# Reading a minibinder interface on 2-keto-3-deoxy-galactonokinase

A tryptophan in a loop is the landmark of this site on 2-keto-3-deoxy-galactonokinase from Rhodobacterales. Around it, the site mixes nonpolar side chains with acidic and basic ones. The structures and binding outcomes here all come from computation, and none is an experimental measurement.

Target sequence: MHETSAVRAVLADWGTSKLRMWAWSGGTEISAPVTDPRGMKFLAPADYPQVLAEGLEKLSVPPGVPVLICGMAGAAGGWQEAGYLEAPLGLAELGAGACRVDLPERDVRILPGVSTRSPTPDVMRGEETQILGLRGGAQTPLVCLPGTHSKWVALDEDRLTGFTTYMTGELFEVVSQHSILAKTLDEAWDASDFRTAVDEALADPVRVWQAFFGLRASVVLGAGQAASSRARLSGLLIGAECAAARAQHGPGKITLIAGGAMAQAYDTALRAAGFDVHLRDGEEVTRNGLIRAAQDIWRD

Starting 75-residue minibinder: MKNYTEQELSEAFDIAGDFFEANGLSYEDGFGNLTDEEFEEIMKKGMEEYLRRSPYFLKEESDKAVEVLRQYFKS

Structure prediction before any mutation:
């Protein structure tokens, strides 16, 4: 006889570029994921119920099993606006803040994002679920979640006390694609050129303003030595981010939630800035965060 | 027969979104509706743009993602 534990909820990470879904049976009992390419950027609000239904079918989920969603499906232009909870907040409040989607035959909830007004207005959506997924393990007072809009999150035990967003990835895209540098940046990558640029930005963060045109001028003057101008632009921008964050928080232990080449670049820059880096996997922490929110919502 | 994990598929779909956006395509126009020639042309152009605008070195990750997408859509 084949018996499986009853599915308690479906947990979904519904971001801008894709959907990941798991059937959760309580505790740490969780299915293999279903992965679907229909993220928020490809959907109108009316499309979400059918995409969800297809994923539930692939997971063989019975009728009546509730669904918990995190990520950009809760943004303006997603499935349904899930709003924001204002920091400082206890991480357990995230589940209680979930909005219920108006879907007649299934309990579907979307987690809120987090906002702050201090020191400057700021918002996140999706990253708060990853932060929730860090609970119950060794924690650091500071978490870096790099990306197009990198987040630096301050924690005091189970409280999210504040955060700051740096548009580092987007600025790189803008400068590399939409400025005079678009025709200047070489495609070569040299890790020592990246690190040198990180060190320069850490030593003098305002130098980034001066250094952009220097990348162009070096090419114009025929001074194109073995330096990788793309790696240098990256190192200047990521180094400036780390310098600003270090000025705000001081050096110390930090959790880095990243993978692949992004993790390597940020690990290099964070260590150069004097941080003690502890790397965590993004999907693992998202899945753990969804489990903890589901436990808070459905109390088991 | 598919030769990739669900995690590899998840990572490939992150890159696919960027390729579609860079080429002005929606998922409704989809990789599955493309001829093999159109698929390869879009992957080539999309990968070149993706690598240029990234502050990281992604070539190996991008090459793997393209192979996973080929298996997913053209299998």
């Amino acid at each position: 006889m084949h018996e499986t534990s009853a599915v308690r909820a479906v947990l979904a990470d519904w971001g801008t570029s894709k959907l990941r879904m798991w059937a959760w049976s309580g505790g740490t009992e969780i299915s293999a994921p279903v992965t679907d390419p229909r993220g928020m950027k490809f959907l109108a609000p009316a499309d979400y119920p059918q995409v969800l239904a297809e994923g539930l079918e692939k997971l063989s989920v019975p009728p009546g099993v509730p669904v918990l969603i995190c990520g950009m499906a809760g943004a303006a232009g997603g499935w349904q606006e899930a709003g924001y909870l204002e920091a400082p907040l206890g991480l357990a409040e995230l589940g209680a803040g979930a909005c219920r989607v108006d879907l007649p035959e299934r309990d579907v909830r979307i987690l809120p994002g987090v906002s702050t007004r201090s020191p400057t207005p700021d918002v996140m959506r999706g990253e708060e679920t990853q932060i929730l997924g860090l609970r119950g393990g060794a924690q650091t007072p500071l978490v870096c979640l790099p990306g197009t809009h990198s987040k630096w999150v301050a924690l005091d035990e189970d409280r999210l006390t504040g955060f700051t967003t740096y548009m580092t990835g987007e600025l790189f895209e803008v400068v590399s694609q939409h400025s005079i540098l678009a025709k200047t940046l070489d495609e070569a990558w040299d890790a020592s050129d990246f690190r040198t640029a990180v060190d320069e930005a850490l030593a003098d963060p305002v130098r980034v303003w001066q250094a952009f045109f220097g990348l162009r001028a070096s090419v114009v003057l025929g001074a194109g030595q073995a330096a990788s101008s793309r790696a240098r632009l990256s190192g200047l921008l990521i180094g400036a981010e780390c310098a600003a964050a270090r000025a705000q928080h001081g050096p110390g232990k930090i959790t880095l939630i990243a993978g692949g080449a992004m993790a390597q670049a940020y690990d290099t820059a964070l260590r150069a800035a004097g941080f003690d880096v502890h790397l965590r996997d993004g999907e693992e922490v998202t899945r753990n965060g969804l489990i903890r929110a589901a436990q808070d919502i459905w109390r088991d | 027969m598919k030769n990739y994990t669900e995690q590899e598929l998840s990572e490939a779909f992150d890159i696919a979104g960027d390729f579609f956006e860079a080429n002005g395509l929606s998922y409704e126009d989809g990789f599955g509706n493309l001829t093999d020639e159109e698929f390869e042309e879009i992957m080539k152009k999309g990968m070149e743009e993706y690598l240029r605008r990234s502050p990281y070195f992604l070539k190996e990750e991008s090459d793997k993602a393209v192979e996973v997408l080929r298996q997913y859509f053209k299998s």

The binder lays helix 1 along the target's K18, T35 and K41, while the loop after helix 3 reaches the tryptophan, W189. Substitutions are always in the binder. Each mutant is built on and compared with the template, the best design so far, which at first is the starting sequence.

## Helix 1 and the loop after helix 3

What happens when aromatic rings turn polar in F13N/F20Q/Y56R? F13 rests on the target's K18, T35, D36 and P37, and F20 on its F42. Y56 lies against target A261, M262, A265 and Y266, with a backbone hydrogen bond to R230. The mutant is predicted to bind far worse, with no reliable placement. Losing nonpolar packing across the interface is a plausible cause.

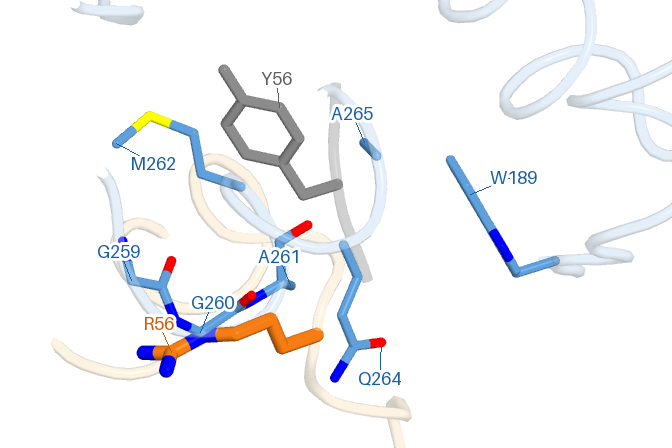
Y56R on the template's pose near target W189, A261, M262 and A265, with the old side chain gray, the new one orange and target residues blue. Each close-up shows one of several predicted models, with close polar atoms joined by dashes; the text follows the consensus of the predictions, so the two can differ.

How does Q7Y/R53L/E61S fare? Q7 grazes the target's R20 and E283, R53 lies against its Q177 and forms a salt bridge with E173, and E61 hydrogen-bonds to its A261 backbone. This mutant scores far below the template, and its position is uncertain. Leucine cannot form that salt bridge, and serine may be too short to reach A261.

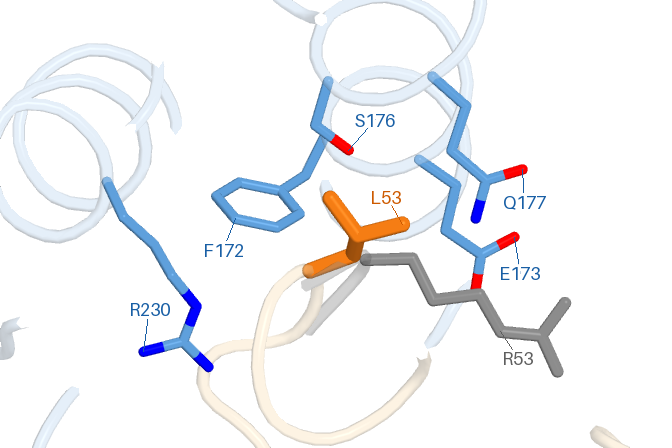
R53L beside target F172, E173, S176, Q177 and R230.

Can helix 1 exchange glutamates through E6L/E21R? E6 hydrogen-bonds to the target's T35 and, through its backbone, to R20, while E21 pairs with target K41. The change is expected to reduce affinity sharply, and no dependable complex emerges. Leucine offers no side-chain hydrogen bond, and arginine may repel K41.

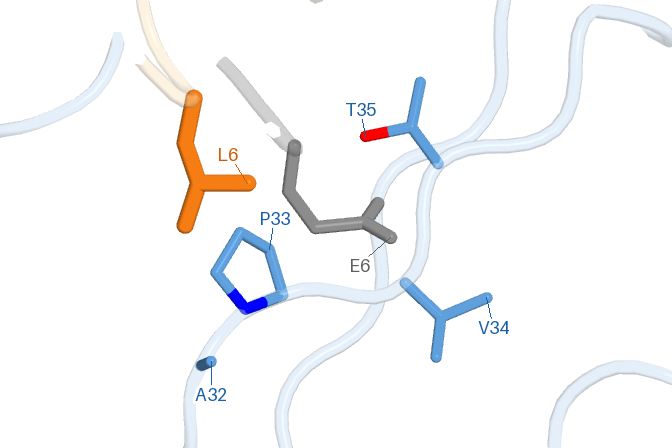
E6L beside target A32, P33, V34 and T35.

What do added hydroxyls do in F13Y/F57Y? F13 covers the target's K18 and T35 to P37, and F57 leans on its W189. Predicted binding is worse. Both tyrosines keep those partners, but the binder's E6 and L9 lose hold of target T35. The extra bulk may nudge helix 1 out of place.

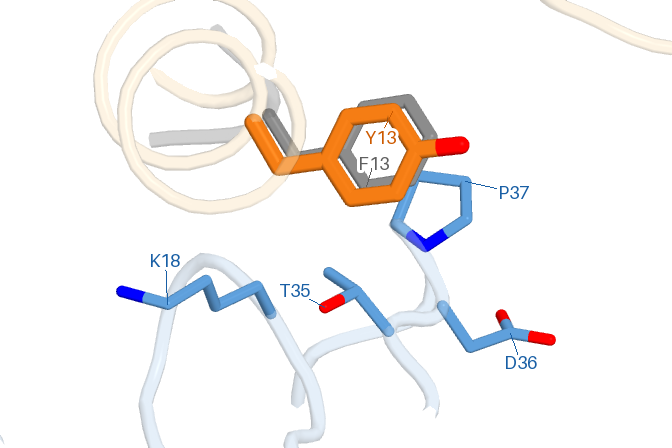
F13Y against target K18, T35, D36 and P37.

What about E6V/L51T/R52F? E6 bonds to the target's T35 and R20, L51's backbone bonds to its R230, and R52 only brushes F172, S176, Q177 and R230. The result scores far below the template and has no trustworthy pose. Valine and threonine branch close to the backbone and tend to weaken helices, which may add to the cost of removing E6's carboxylate.

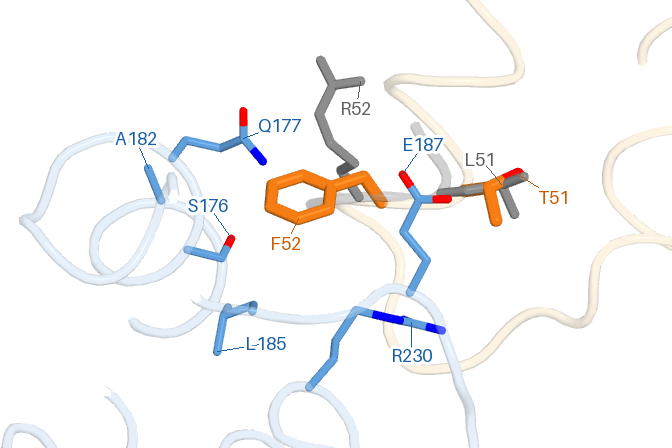
R52F and L51T on the template's pose, near target S176, Q177, E187 and R230.

How does the loop respond to P55K/F57Y? P55 sits on the target's F172 and makes a backbone hydrogen bond to S234, while F57 meets W189. The pair is predicted to bind worse, with no clear docking position. Proline may hold the loop in shape, although F57Y, present in both this mutant and F13Y/F57Y, could contribute.

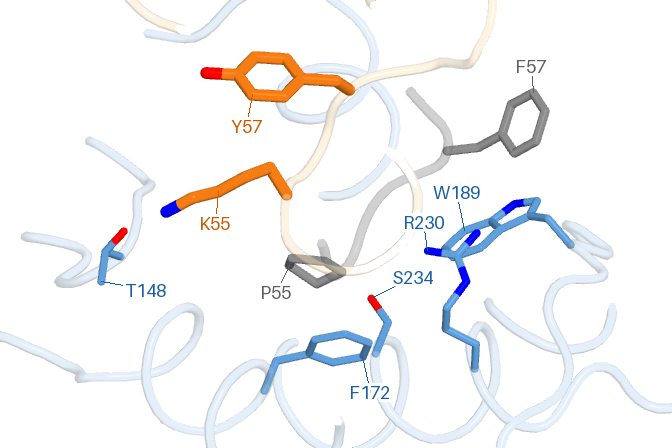
P55K and F57Y on the template's pose, near target F172, W189, R230 and S234.

## The nonpolar patches at P37 and F42

Where does L9N/Y27R/Y56F land? L9 touches the target's T35, Y27 in helix 2 spans its P37 and F42, and Y56 lies among A261, M262, A265 and Y266. Expected affinity falls steeply, and the binder cannot be placed with confidence. Asparagine and arginine seem poor matches for nonpolar packing, but the subtler Y56F cannot be judged separately.

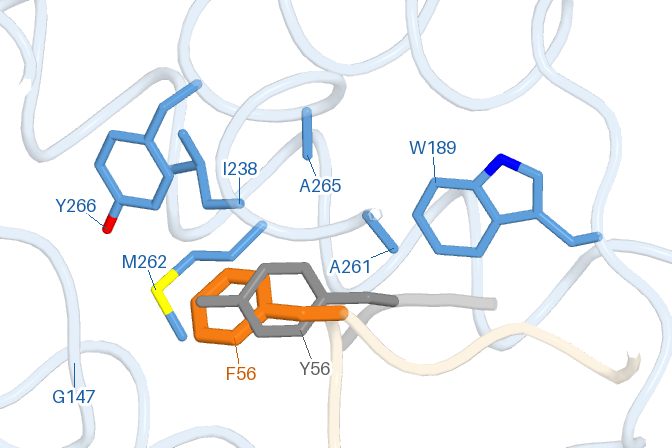
Y56F among target W189, I238, A261, M262, A265 and Y266.

What follows from trimming rings with F13A/Y72Q? F13 lies across the target's K18 and T35 to P37, whereas Y72 in helix 4 hardly reaches P37. This version is predicted to bind much worse, and its pose is unresolved. Alanine probably leaves a gap under helix 1, though Y72Q might also disturb the fold.

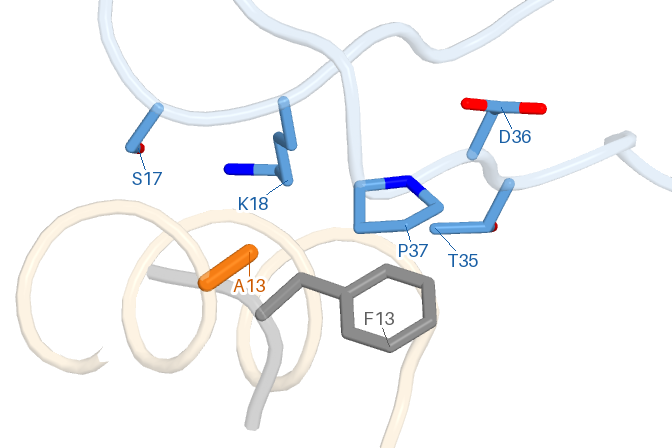
F13A on the template's pose, facing target S17, K18, T35, D36 and P37.

And F20L/E48S? F20 contacts the target's F42, while E48 in helix 3 has no lasting partner there. The mutant is predicted to bind better and becomes the template. L20 still meets F42, and S48 hydrogen-bonds to target E187. The binder's L51 and R52 now settle against E187 and D186, respectively. Removing a negative charge may let helix 3 approach this acidic loop, though leucine could also help. The gain comes even as binder D18 loses its salt bridge to K41 and binder E21 sits close to the like-charged E173.

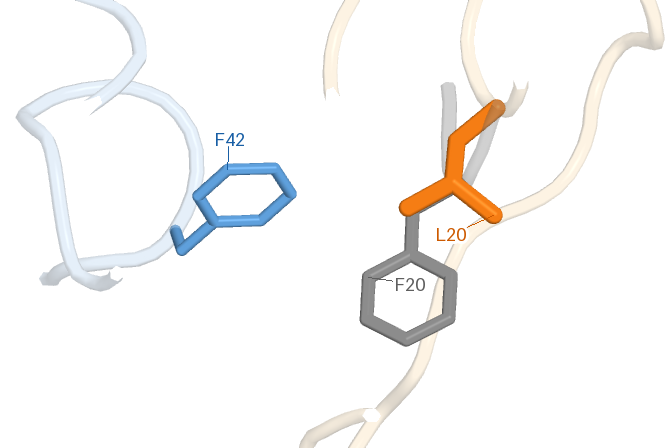
F20L against target F42.

What if phenylalanine returns, in L20F/S54L? L20 touches the target's F42, and S54's backbone bonds to its R230. This scores below the new template. L54 keeps the backbone bond, but F20 finds no stable contact, and the binder's S48 and R52 let go of target E187 and D186. The loss may reflect a shift away from that acidic loop, caused by either substitution.

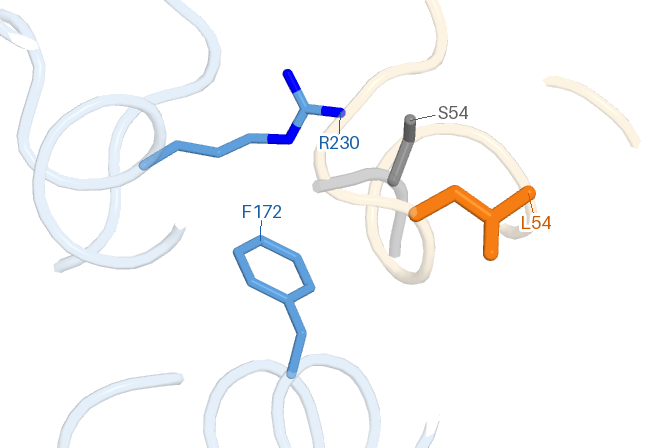
S54L beside target F172 and R230.

## Around K18, K41 and E187

How does G17A/D18E/Q71E compare? G17 makes a backbone hydrogen bond to the target's K41, D18 only skims that lysine, and Q71 has no regular target contact. The combination is expected to reduce affinity. A17 nestles against target S17 and F42, and E18 forms a salt bridge with K41, while the binder's Y56 slips off A265. These mostly favorable-looking changes do not readily explain the loss.

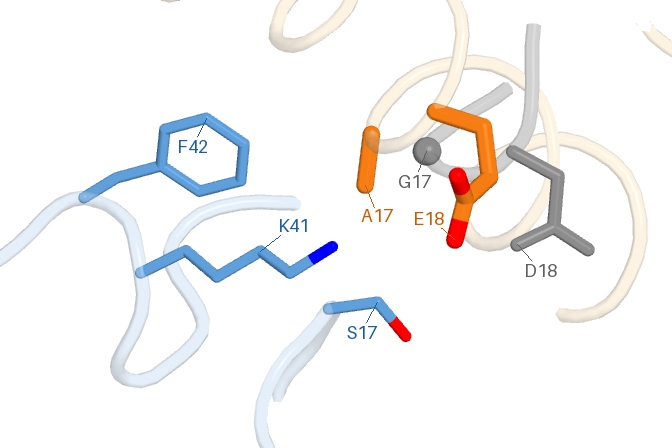
G17A and D18E near target S17, K41 and F42.

What does K2A/E11G/F13L change? Neither K2 nor E11 steadily touches the target, while F13 covers its K18 and T35 to P37. The mutant scores about level with the template, which stays in place. L13 retains K18 and P37 but gives up T35 and D36, and binder D18 pairs with K41 again. A medium-sized nonpolar side chain appears sufficient at position 13.

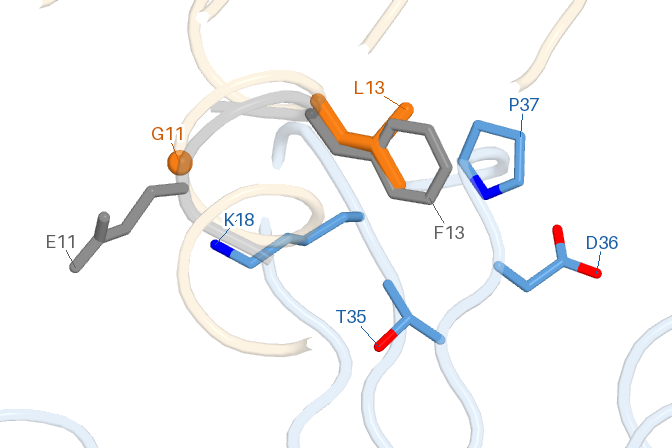
F13L and E11G, with target K18, T35, D36 and P37.

How do the charge changes in D14S/L51K play out? D14 forms a salt bridge with the target's K18 and a hydrogen bond with its S17. L51 rests on target E187, with its backbone bonded to R230. Binding is predicted to be worse. K51 keeps those contacts and adds a salt bridge to E187, but S14 manages only a hydrogen bond to K18, and binder S10 loses its own bond to that lysine. The new ion pair probably cannot repay the thinner network around K18.

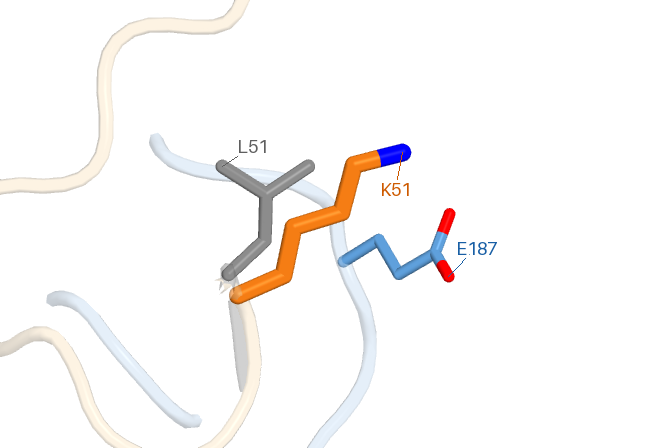
L51K beside target E187.

What comes of G17A/E21D/G30V? G17's backbone bonds to the target's K41, E21 pairs with that lysine while lying near the acidic E173, and G30 in helix 2 has no steady partner. This set is expected to enhance affinity greatly, and it becomes the template. A17 fits against target S17 and F42, the shorter D21 scarcely reaches K41 and no longer crowds E173, and V30 makes no lasting contact.

Better packing and less repulsion may help, but G17A/D18E/Q71E showed both and scored below the same template. The difference may lie in aspartate at 21, an effect of V30 on the fold, or the absence of D18E and Q71E.

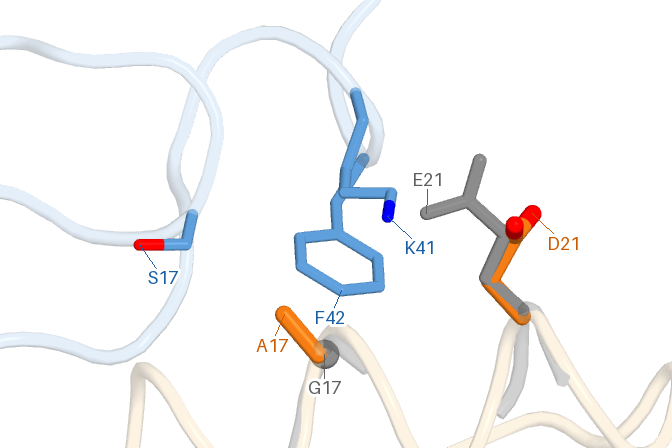
G17A and E21D near target S17, K41 and F42.

## Side chains facing F42, R230 and R20

How does the new template take A17Q/Y27F/S54Q? A17 touches the target's S17 and F42, Y27 spans its P37 and F42, and S54's backbone bonds to R230. The mutant is predicted to bind far worse and yields no convincing pose. Glutamine may be too large for the space alanine fills, though the other substitutions could share the cost.

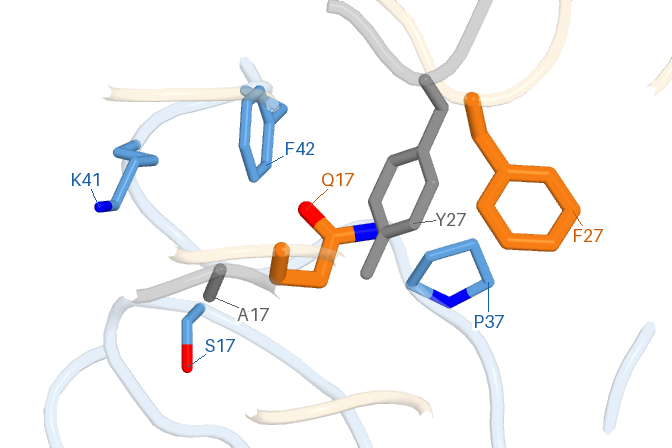
A17Q and Y27F near target S17, P37, K41 and F42.

What is the effect of Y27K/E61D? Y27 lies on the target's P37 and F42, while E61 touches its G260 and bonds to the A261 backbone. A large drop in affinity is predicted. K27 still touches F42 and bonds to its backbone, but leaves P37 to the binder's F31. D61 falls almost out of reach of A261. The ring's breadth and the glutamate's length may both matter.

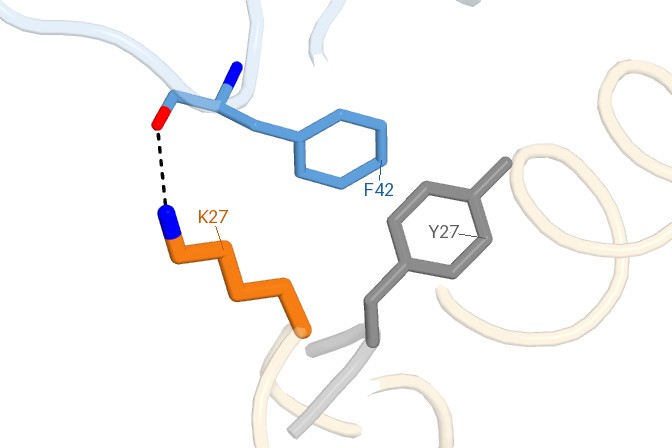
Y27K beside target F42, with the old binder laid onto the new pose.

What do bulkier residues bring in S10Y/L51H/S54R? S10 sits against the target's K18 and R20 and hydrogen-bonds to K18 and E283. L51 rests on target E187, and the backbones of both L51 and S54 bond to R230. The mutant scores far below the template. Y10 touches more of the target but loses serine's hydrogen bonds, and H51 leaves E187 and only grazes R230. R54 gains a salt bridge to E173, yet binder P55 loses its bond to S234. The added bulk seems to displace well-fitted contacts.

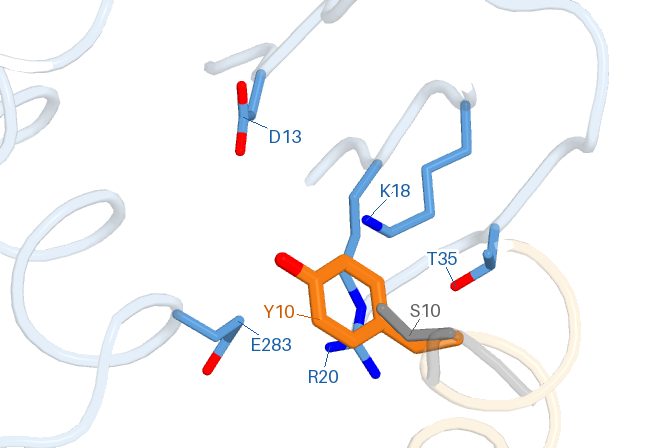
S10Y among target D13, K18, R20, T35 and E283.

## The whole interface

The best design carries G17A/F20L/E21D/G30V/E48S. It is predicted to bind far better than the starting binder, with a confidently modelled interface.

Final sequence: MKNYTEQELSEAFDIAADFLDANGLSYEDVFGNLTDEEFEEIMKKGMSEYLRRSPYFLKEESDKAVEVLRQYFKS

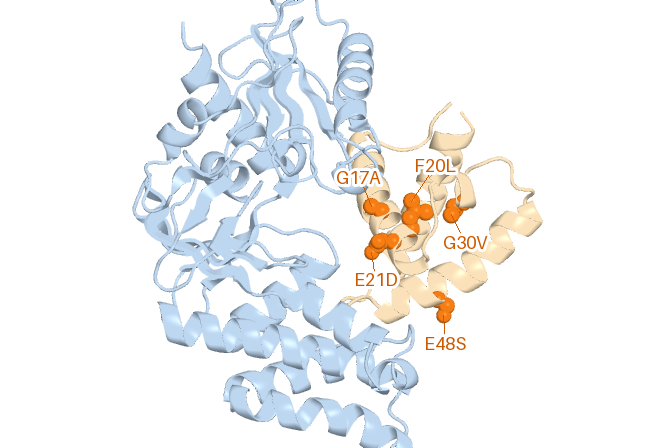
The final complex, with the target pale blue, the binder pale orange and side chains that differ from the start shown as orange spheres.

Because the substitutions came in groups, the preferences at individual positions are inferences. Along helix 1, the predictions favor glutamate at 6 to bond with target T35, a small serine at 10 and aspartate at 14 around target K18, and phenylalanine or leucine at 13 over target P37. The target's F42 is best served by alanine at 17, leucine at 20 and tyrosine at 27.

Across the interface, they favor an uncharged residue at 48 and leucine at 51 near target E187, with arginines at 52 and 53 facing D186 and Q177. The binder's S54, P55, Y56 and F57 supply backbone bonds to target R230 and S234 and nonpolar packing on F172, M262 and W189. Position 61 appears to need glutamate's reach to the A261 backbone.

The predictions argue against putting charged or strongly polar residues on the nonpolar patches, enlarging positions 10 and 54, or growing 17 to the size of glutamine. They also discourage chasing salt bridges: new pairs with target K41, E173 or E187 never accompany an improvement, and the best design does without one to K41.